A glutamate on one of the target's helices lies where both chains of the antibody converge. The target is a DUF7793 domain-containing protein from Bacteroidota, and the binder is an Fv. All structures and binding effects here are computed estimates that still await experimental confirmation.

Target sequence: MLYSDENLSFYWQEGILMCDWHIEHGSYEFVDYGIKKRLELTGDKQIVMLSDIRKLKTTTREARQRMAAEDGQIGLLAVGVVMNSKLQATIFNFFMKINFPSTIPTKVFSNKEDAILWCKSFIKTEPNGQ

Starting design: VH: QVQLQQSDAELVKPGASVKISCKASGYNYPNLAMHWVKQKPEQGLEWIGYIQADESSLKYNEKFKGKATLTADKSSSTAYMQLNSLTSEDSAVYFCKMRSAFYWGQGTTLTVSS VL: DIVMTQSQKFMSTSLGNRVSVTCKASQNVYSSVAWFQQKPGQSPKTLIYSASTRFSGVPDRFTGSGSGTDFTLTINNVQSEDLAEYFCQQYYSYPRTFGGGTKLEIK

Co-folded model of the target and the binder:
Amino acid sequence: MLYSDENLSFYWQEGILMCDWHIEHGSYEFVDYGIKKRLELTGDKQIVMLSDIRKLKTTTREARQRMAAEDGQIGLLAVGVVMNSKLQATIFNFFMKINFPSTIPTKVFSNKEDAILWCKSFIKTEPNGQ
Amino acid sequence: QVQLQQSDAELVKPGASVKISCKASGYNYPNLAMHWVKQKPEQGLEWIGYIQADESSLKYNEKFKGKATLTADKSSSTAYMQLNSLTSEDSAVYFCKMRSAFYWGQGTTLTVSS
Amino acid sequence: DIVMTQSQKFMSTSLGNRVSVTCKASQNVYSSVAWFQQKPGQSPKTLIYSASTRFSGVPDRFTGSGSGTDFTLTINNVQSEDLAEYFCQQYYSYPRTFGGGTKLEIK
């Protein structure tokens, strides 16, 4: 476990930065905290991230604006997103259009195992038998 | 290292059009987004707009609608800004800036002279 | 449009001193503020984003603070290479807008 509190967890799994959202309602303050925490943990290191937002039900306009901001994608090579329901479709449109349209591959999955496999395809495999 | 390389300075006559380029290198962004910024002496910095390399997202500052046209070529990682119906008010340094990484291009000086 | 106001157009200081550049937003922009340094004849360079996060390679003598409407860039132990103009920018909403700039002289 790299970091965890009652709202958000970050941990490494198979070279992917896993980000589990524990909240149901996304606010500006939550999104701002999450972005700042990720940047604190990874800096400008180029990483692949998988966000599990299956608990998320709603977001505010301010939260969506914060996600879309310039600093939200620093260092991201690709982002997988795990969603669960029809309610998540509204959040999906928000994430796909606001947070990830500009610079990086982004894909939404209905299960975490498939998302992990997709994310792993962006991790450089060095030709190294040592 | 990320580098944004802009096209050379331009000297043009009023009424002409010009197309400024900004090529990104040193970081593999398959779908870059690029801001454009105008700087005149003593008037500071003005945001013109942004464009994604696949042109799926595009936004203009209202002040520049009709003056600026943003385009991009995803395969070459190059963004373009065309300025139309040039006047002396368009004489400025124009910068590109990566939307998601805060890197700036070196600037392109445009001089509109009769 | 959100107006970003830098009330100090010019500042003068001596090497080693501490200076603070201020920026006020016309409405709440939360923490969505960046600070840029522009040396004469050069493009801007990013110092701070998200109000207080230093950009890669920026010395720790540059610090940002504030939220909501009032923001400050502080330069500790001012060096000769800090001779520049400093701009704030909000990126909370569109259009993105910049402060008018603050020119720092070292003497």

Binder residues are prefixed H: or L: for the heavy or light chain and numbered sequentially along each, while target residues have no prefix. The glutamate is Glu70, which at the start meets H:His35, H:Arg99, H:Phe102, L:Tyr91 and L:Arg96. The starting design is the current lead until a variant betters it.

L:Arg96 to Gly removes the CDR-L3 side chain that forms a salt bridge with Glu70. The variant's predicted affinity for the target falls sharply. No reliable binding arrangement emerges, which suggests that the charge pair helps hold the antibody in place, although glycine may also loosen the loop.

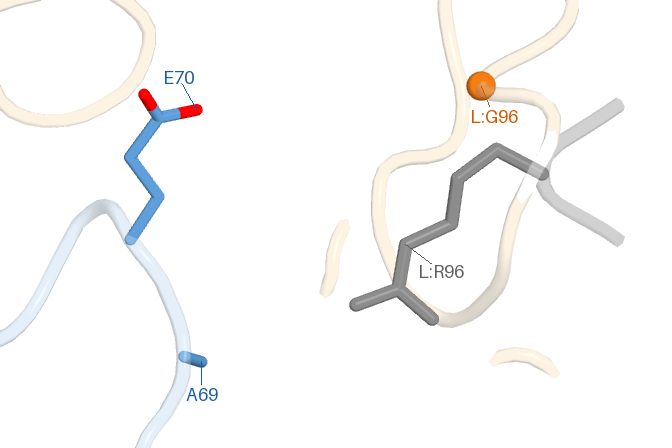
L:Arg96 to Gly near Ala69 and Glu70, with the old side chain in gray, the new one in orange and target residues in blue. Here and below, any dashes link polar atoms that lie close in one sampled model; only those that persist from model to model count as bonds in the text.

L:Ser31 to Thr alters a CDR-L1 residue whose backbone hydrogen-bonds to Tyr28. Here the takeaway is that modelled binding improves, and the variant becomes the current lead. Threonine keeps the backbone bond and adds side-chain hydrogen bonds to Tyr28 and Asp32, while L:Tyr92 loses its bond to Gln65. Serine has a hydroxyl too, so the extra methyl probably helps by orienting that group toward the helix.

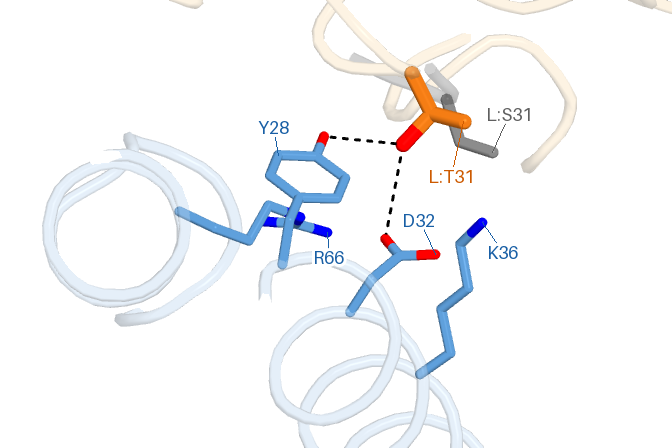
L:Ser31 to Thr beside Tyr28, Asp32, Lys36 and Arg66.

L:Thr31 to Asp puts a charge where the hydroxyl bonds to Tyr28 and Asp32. Taken on its own, it appears to disfavor predicted binding, so threonine stays. Aspartate retains the bonds to Tyr28 and gains a salt bridge with Lys36, but sits close to Asp32. Trading a hydrogen bond for like-charge repulsion likely costs more than the bridge returns.

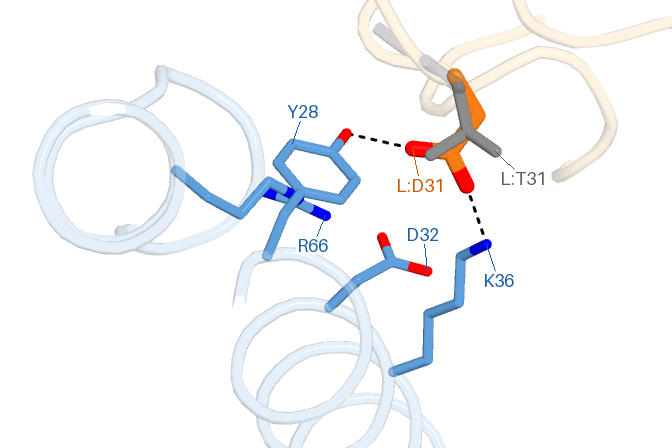
L:Thr31 to Asp beside Tyr28, Asp32, Lys36 and Arg66.

L:Ser50 to Met replaces a small CDR-L2 residue that hydrogen-bonds to Arg66. With it, the modelled complex seems far more loosely bound, and the substitution is dropped. Methionine lies against Lys36, Leu39 and Asp71, but the Arg66 bond is gone and H:Arg99 no longer rests on Glu70. A long nonpolar chain is probably a poor match for this largely charged patch.

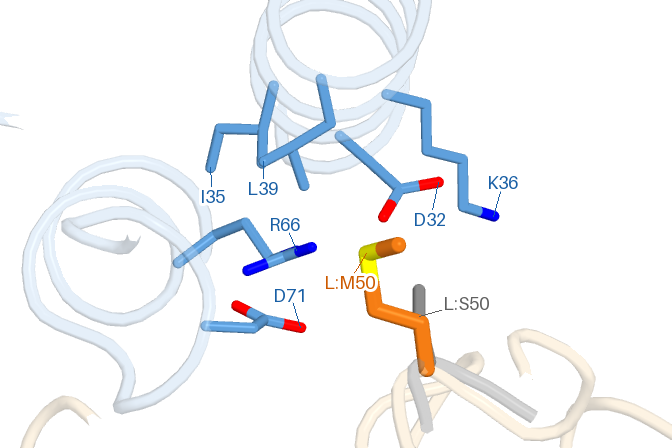
L:Ser50 to Met among Asp32, Lys36, Leu39, Arg66 and Asp71.

L:Arg96 to Tyr offers Glu70 an aromatic ring in place of its salt-bridge partner. Compared with the current lead, this binder shows a large loss of predicted affinity and is set aside. Tyrosine touches Glu70 without balancing its charge. H:Phe102 also loses contact with Glu70, and H:Arg99 with Thr103 and the Ala68 backbone. Bulk alone seems unable to stand in for the positive charge.

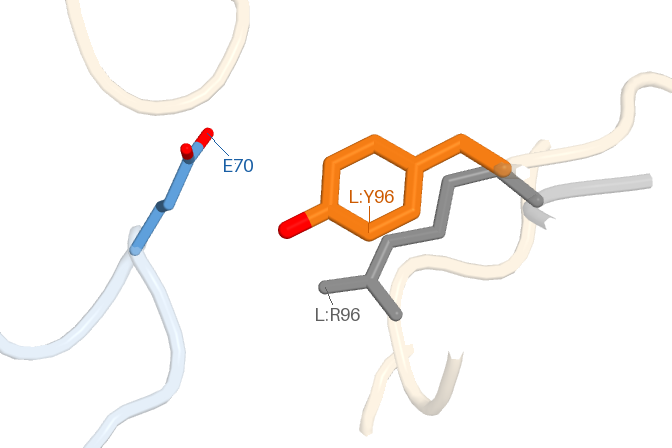
L:Arg96 to Tyr next to Glu70.

H:Phe102 to Arg changes the CDR-H3 ring that rests against Glu70, Asp71 and Ile74. The variant's computed affinity decreases steeply, and phenylalanine is retained. Despite the acids nearby, arginine finds no lasting partner. H:His35 loses its bond to Glu70, and H:Arg99 again lets go of Ala68 and Thr103. The flat ring probably supplies a fit that a flexible cation cannot reproduce.

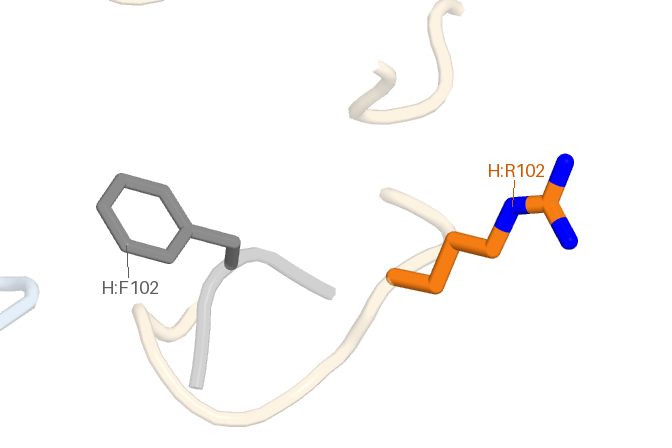
H:Phe102 to Arg, with the earlier binder superimposed on the new pose and no target residue near enough to be drawn.

L:Tyr49 to Thr shrinks a framework residue lying against Leu39, Asp71 and Ile74. The predicted result is better binding, and this variant takes over as the current lead. Threonine touches only Asp71, and L:Tyr91 loses contact with Glu70. However, H:Ser100 gains a backbone-to-backbone hydrogen bond with Ile74, the L:Ser50 backbone bonds to Lys36, and L:Phe55 reaches Ile74. Removing the ring may let the neighboring loops settle closer.

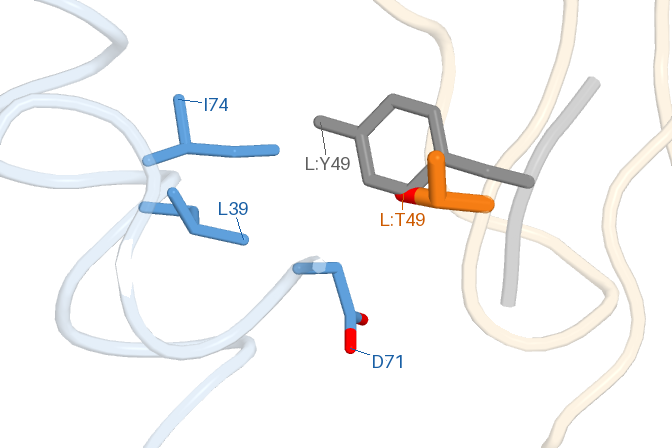
L:Tyr49 to Thr near Leu39, Asp71 and Ile74.

H:Asn28 to Ser, H:Tyr50 to Gln and L:Phe55 to Asp come together. The original residues, in CDR-H1, CDR-H2 and CDR-L2, respectively touch Lys124, graze Pro101 and lie against Ile74. As a set, the substitutions appear roughly neutral for predicted binding and are not kept. The serine only brushes Gln46, and the other two make no persistent contact. L:Tyr91 regains Glu70, while L:Thr49 loses Asp71 and H:Ser100 loses its backbone bond to Ile74. The original contacts may be dispensable, though opposing effects could be cancelling.

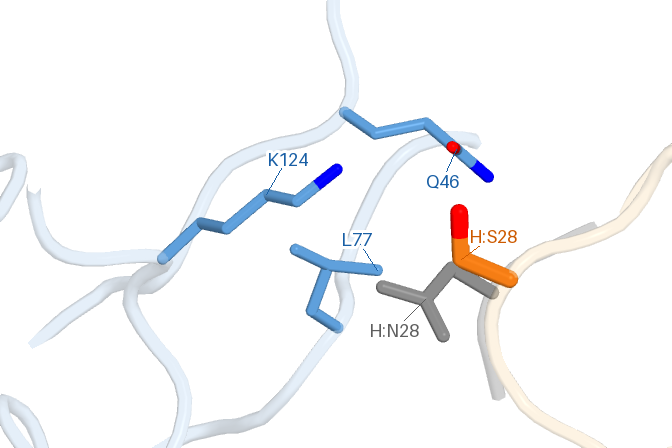
H:Asn28 to Ser near Gln46, Leu77 and Lys124.

H:Ser100 to Gly strips a CDR-H3 residue that touches Gln73, hydrogen-bonds to Thr103 and pairs its backbone with that of Ile74. The modelled complex seems about as tightly bound, leaving the current lead unchanged. Glycine keeps only the backbone pairing. Elsewhere, H:Arg99 and L:Ser32 lose bonds to Ala68 and Tyr28, while H:Asn28 and L:Tyr92 gain bonds to Gln46 and Gln65, and L:Thr53 meets Leu39. These shifts may offset the missing hydroxyl.

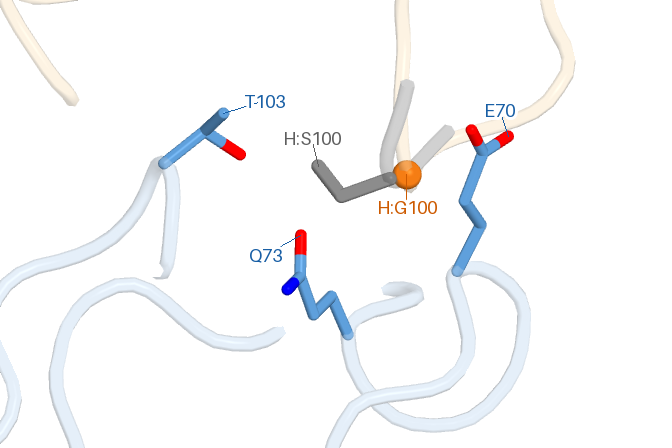
H:Ser100 to Gly near Glu70, Gln73 and Thr103.

H:Pro30 to Val changes the CDR-H1 residue resting on Pro105. Relative to the current lead, the binder shows essentially no change in predicted affinity, and proline stays. Valine makes the same contact, so either compact nonpolar side chain seems adequate.

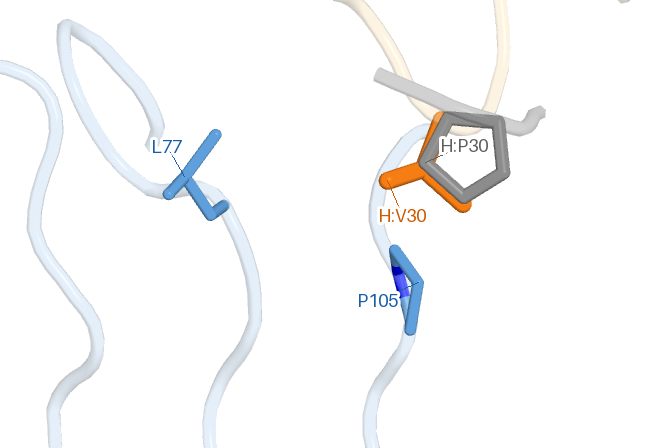
H:Pro30 to Val near Leu77 and Pro105.

L:Tyr30 to Ser, L:Tyr91 to His and L:Arg96 to Trp are combined. L:Tyr30 in CDR-L1 lies against Tyr28 and Glu62, L:Tyr91 in CDR-L3 touches Ala69 and hydrogen-bonds to Asp71, and L:Arg96 pairs with Glu70. The variant's expected affinity drops greatly, and all three are discarded. The complex cannot be modelled with confidence. Given the earlier results, losing the arginine could be enough, so the separate worth of the tyrosines remains unknown.

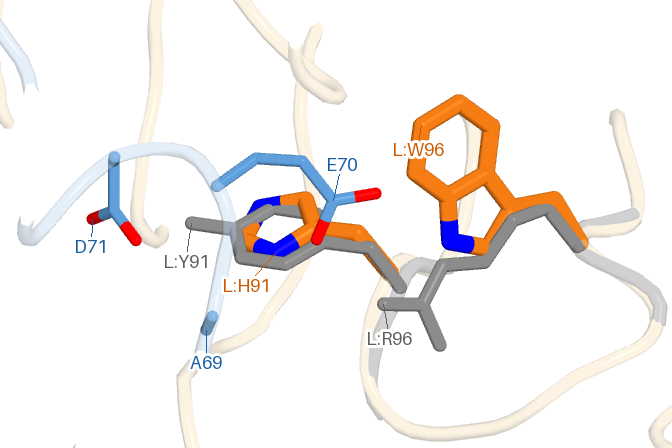
L:Tyr91 to His and L:Arg96 to Trp near Ala69, Glu70 and Asp71, with the variant superimposed on the earlier pose.

H:Tyr29 to Phe, H:Arg99 to His and H:Ser100 to Gly also arrive together. H:Tyr29 in CDR-H1 touches Thr103 and Ile104 and bonds to their backbone. H:Arg99 in CDR-H3 bonds to the Ala68 backbone and touches Glu70 and Thr103, while H:Ser100 meets Gln73, Ile74 and Thr103. The upshot is improved predicted binding, and all three enter the current lead.

Phenylalanine keeps only the Thr103 contact. Histidine preserves the Ala68 bond, lies against Glu70 and Pro101, and bonds through its backbone to Thr103. Glycine now pairs with the backbones of both Glu70 and Ile74. Meanwhile H:His35 loses its Glu70 bond, and L:Tyr92 stops resting on Gln65. A slimmer CDR-H3 may fit the target's main chain better. Glycine alone was neutral, however, and no single substitution can take the credit.

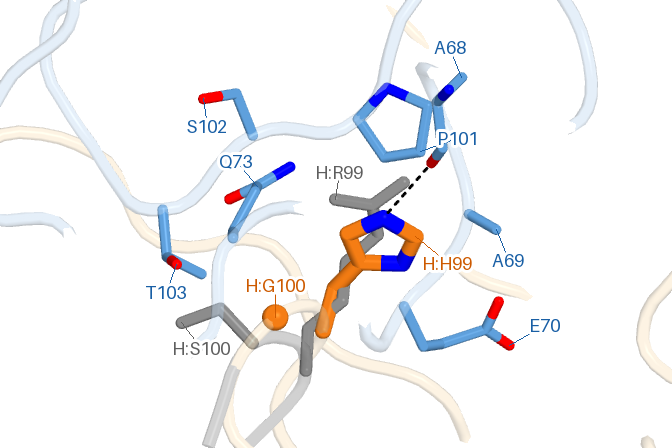
H:Arg99 to His and H:Ser100 to Gly among Ala68, Glu70, Gln73, Pro101 and Thr103.

H:His35 to Tyr enlarges a CDR-H1 residue that now only skims Glu70. By itself, it appears neutral for computed binding and is not adopted. Tyrosine both touches and hydrogen-bonds to Glu70, but an already well-partnered carboxylate may gain little from another donor.

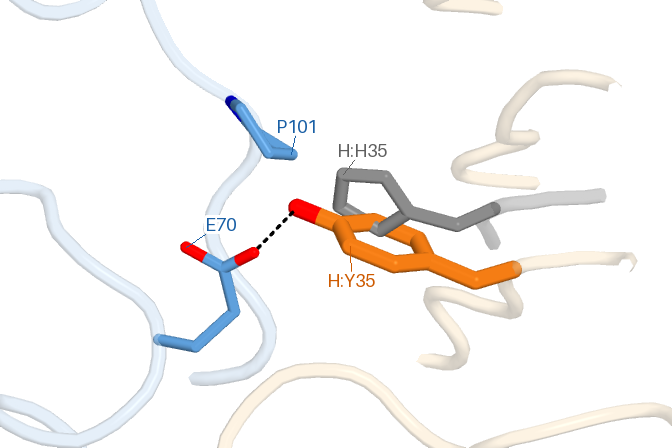
H:His35 to Tyr near Glu70 and Pro101.

L:Arg96 to Asn places a short, neutral amide at the Glu70 salt bridge. The modelled complex seems more loosely bound, so arginine remains. Asparagine makes no stable contact with the target. H:His99 switches its bond from the backbone of Ala68 to that of Pro101, and L:Tyr92 re-engages Gln65. Polarity without reach or charge is apparently insufficient.

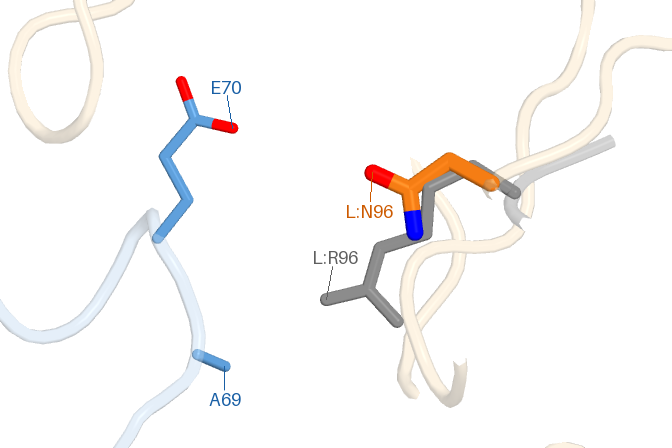
L:Arg96 to Asn near Ala69 and Glu70.

L:Thr53 to Ile changes a CDR-L2 residue in marginal contact with Lys36. Against the current lead, the binder shows a loss of predicted affinity, and threonine is kept. Isoleucine presses against Lys36, but the L:Ser50 backbone loses its bond to that lysine, and H:Gln52 its bond to the Ser102 backbone. The added bulk may shift the antibody slightly, though the contacts do not fully explain the distant loss.

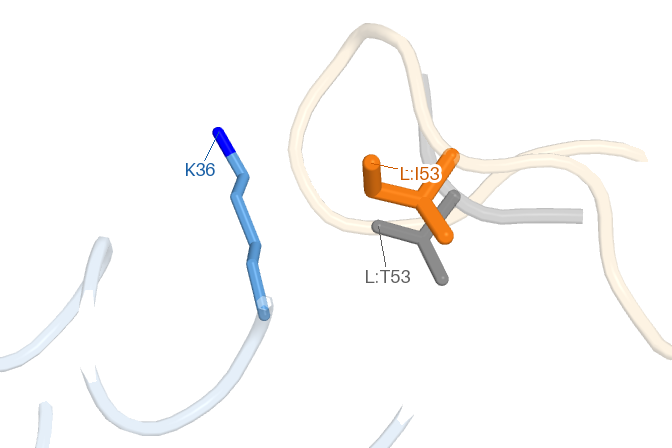
L:Thr53 to Ile next to Lys36.

The best design overall carries L:Ser31 to Thr, L:Tyr49 to Thr, H:Tyr29 to Phe, H:Arg99 to His and H:Ser100 to Gly. It is predicted to bind far better than the start, with a confidently modelled interface.

Final design: VH: QVQLQQSDAELVKPGASVKISCKASGYNFPNLAMHWVKQKPEQGLEWIGYIQADESSLKYNEKFKGKATLTADKSSSTAYMQLNSLTSEDSAVYFCKMHGAFYWGQGTTLTVSS VL: DIVMTQSQKFMSTSLGNRVSVTCKASQNVYTSVAWFQQKPGQSPKTLITSASTRFSGVPDRFTGSGSGTDFTLTINNVQSEDLAEYFCQQYYSYPRTFGGGTKLEIK

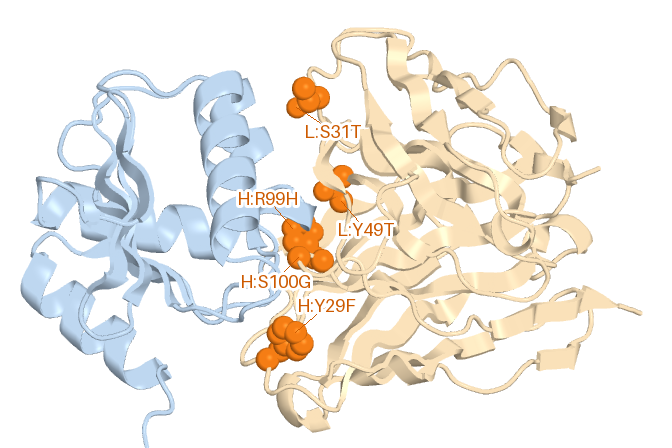
The whole final complex, with the target in pale blue, the binder in pale orange and side chains that differ from the start as orange spheres.

The predictions favor a binder built around Glu70, with L:Arg96 supplying a long, positive side chain and H:Phe102 an aromatic ring across Glu70, Asp71 and Ile74. In the final model, H:Lys97 also forms a salt bridge with Glu70. The helix bearing Tyr28 and Asp32 favors small hydroxyl residues, namely threonine at L:31 and serine at L:50, and threonine is preferred to tyrosine at L:49. H:His99 and H:Gly100, supported only as a set with H:Phe29, bond to the backbone of Ala68, Glu70 and Ile74 and to Thr103. H:30 and H:35 tolerate the changes tried.

The same predictions argue against replacing L:Arg96, putting arginine at H:102, placing an acid beside Asp32, or adding nonpolar bulk near Lys36 at L:50 or L:53. A new contact appears worthwhile only when the surrounding ones are not sacrificed for it.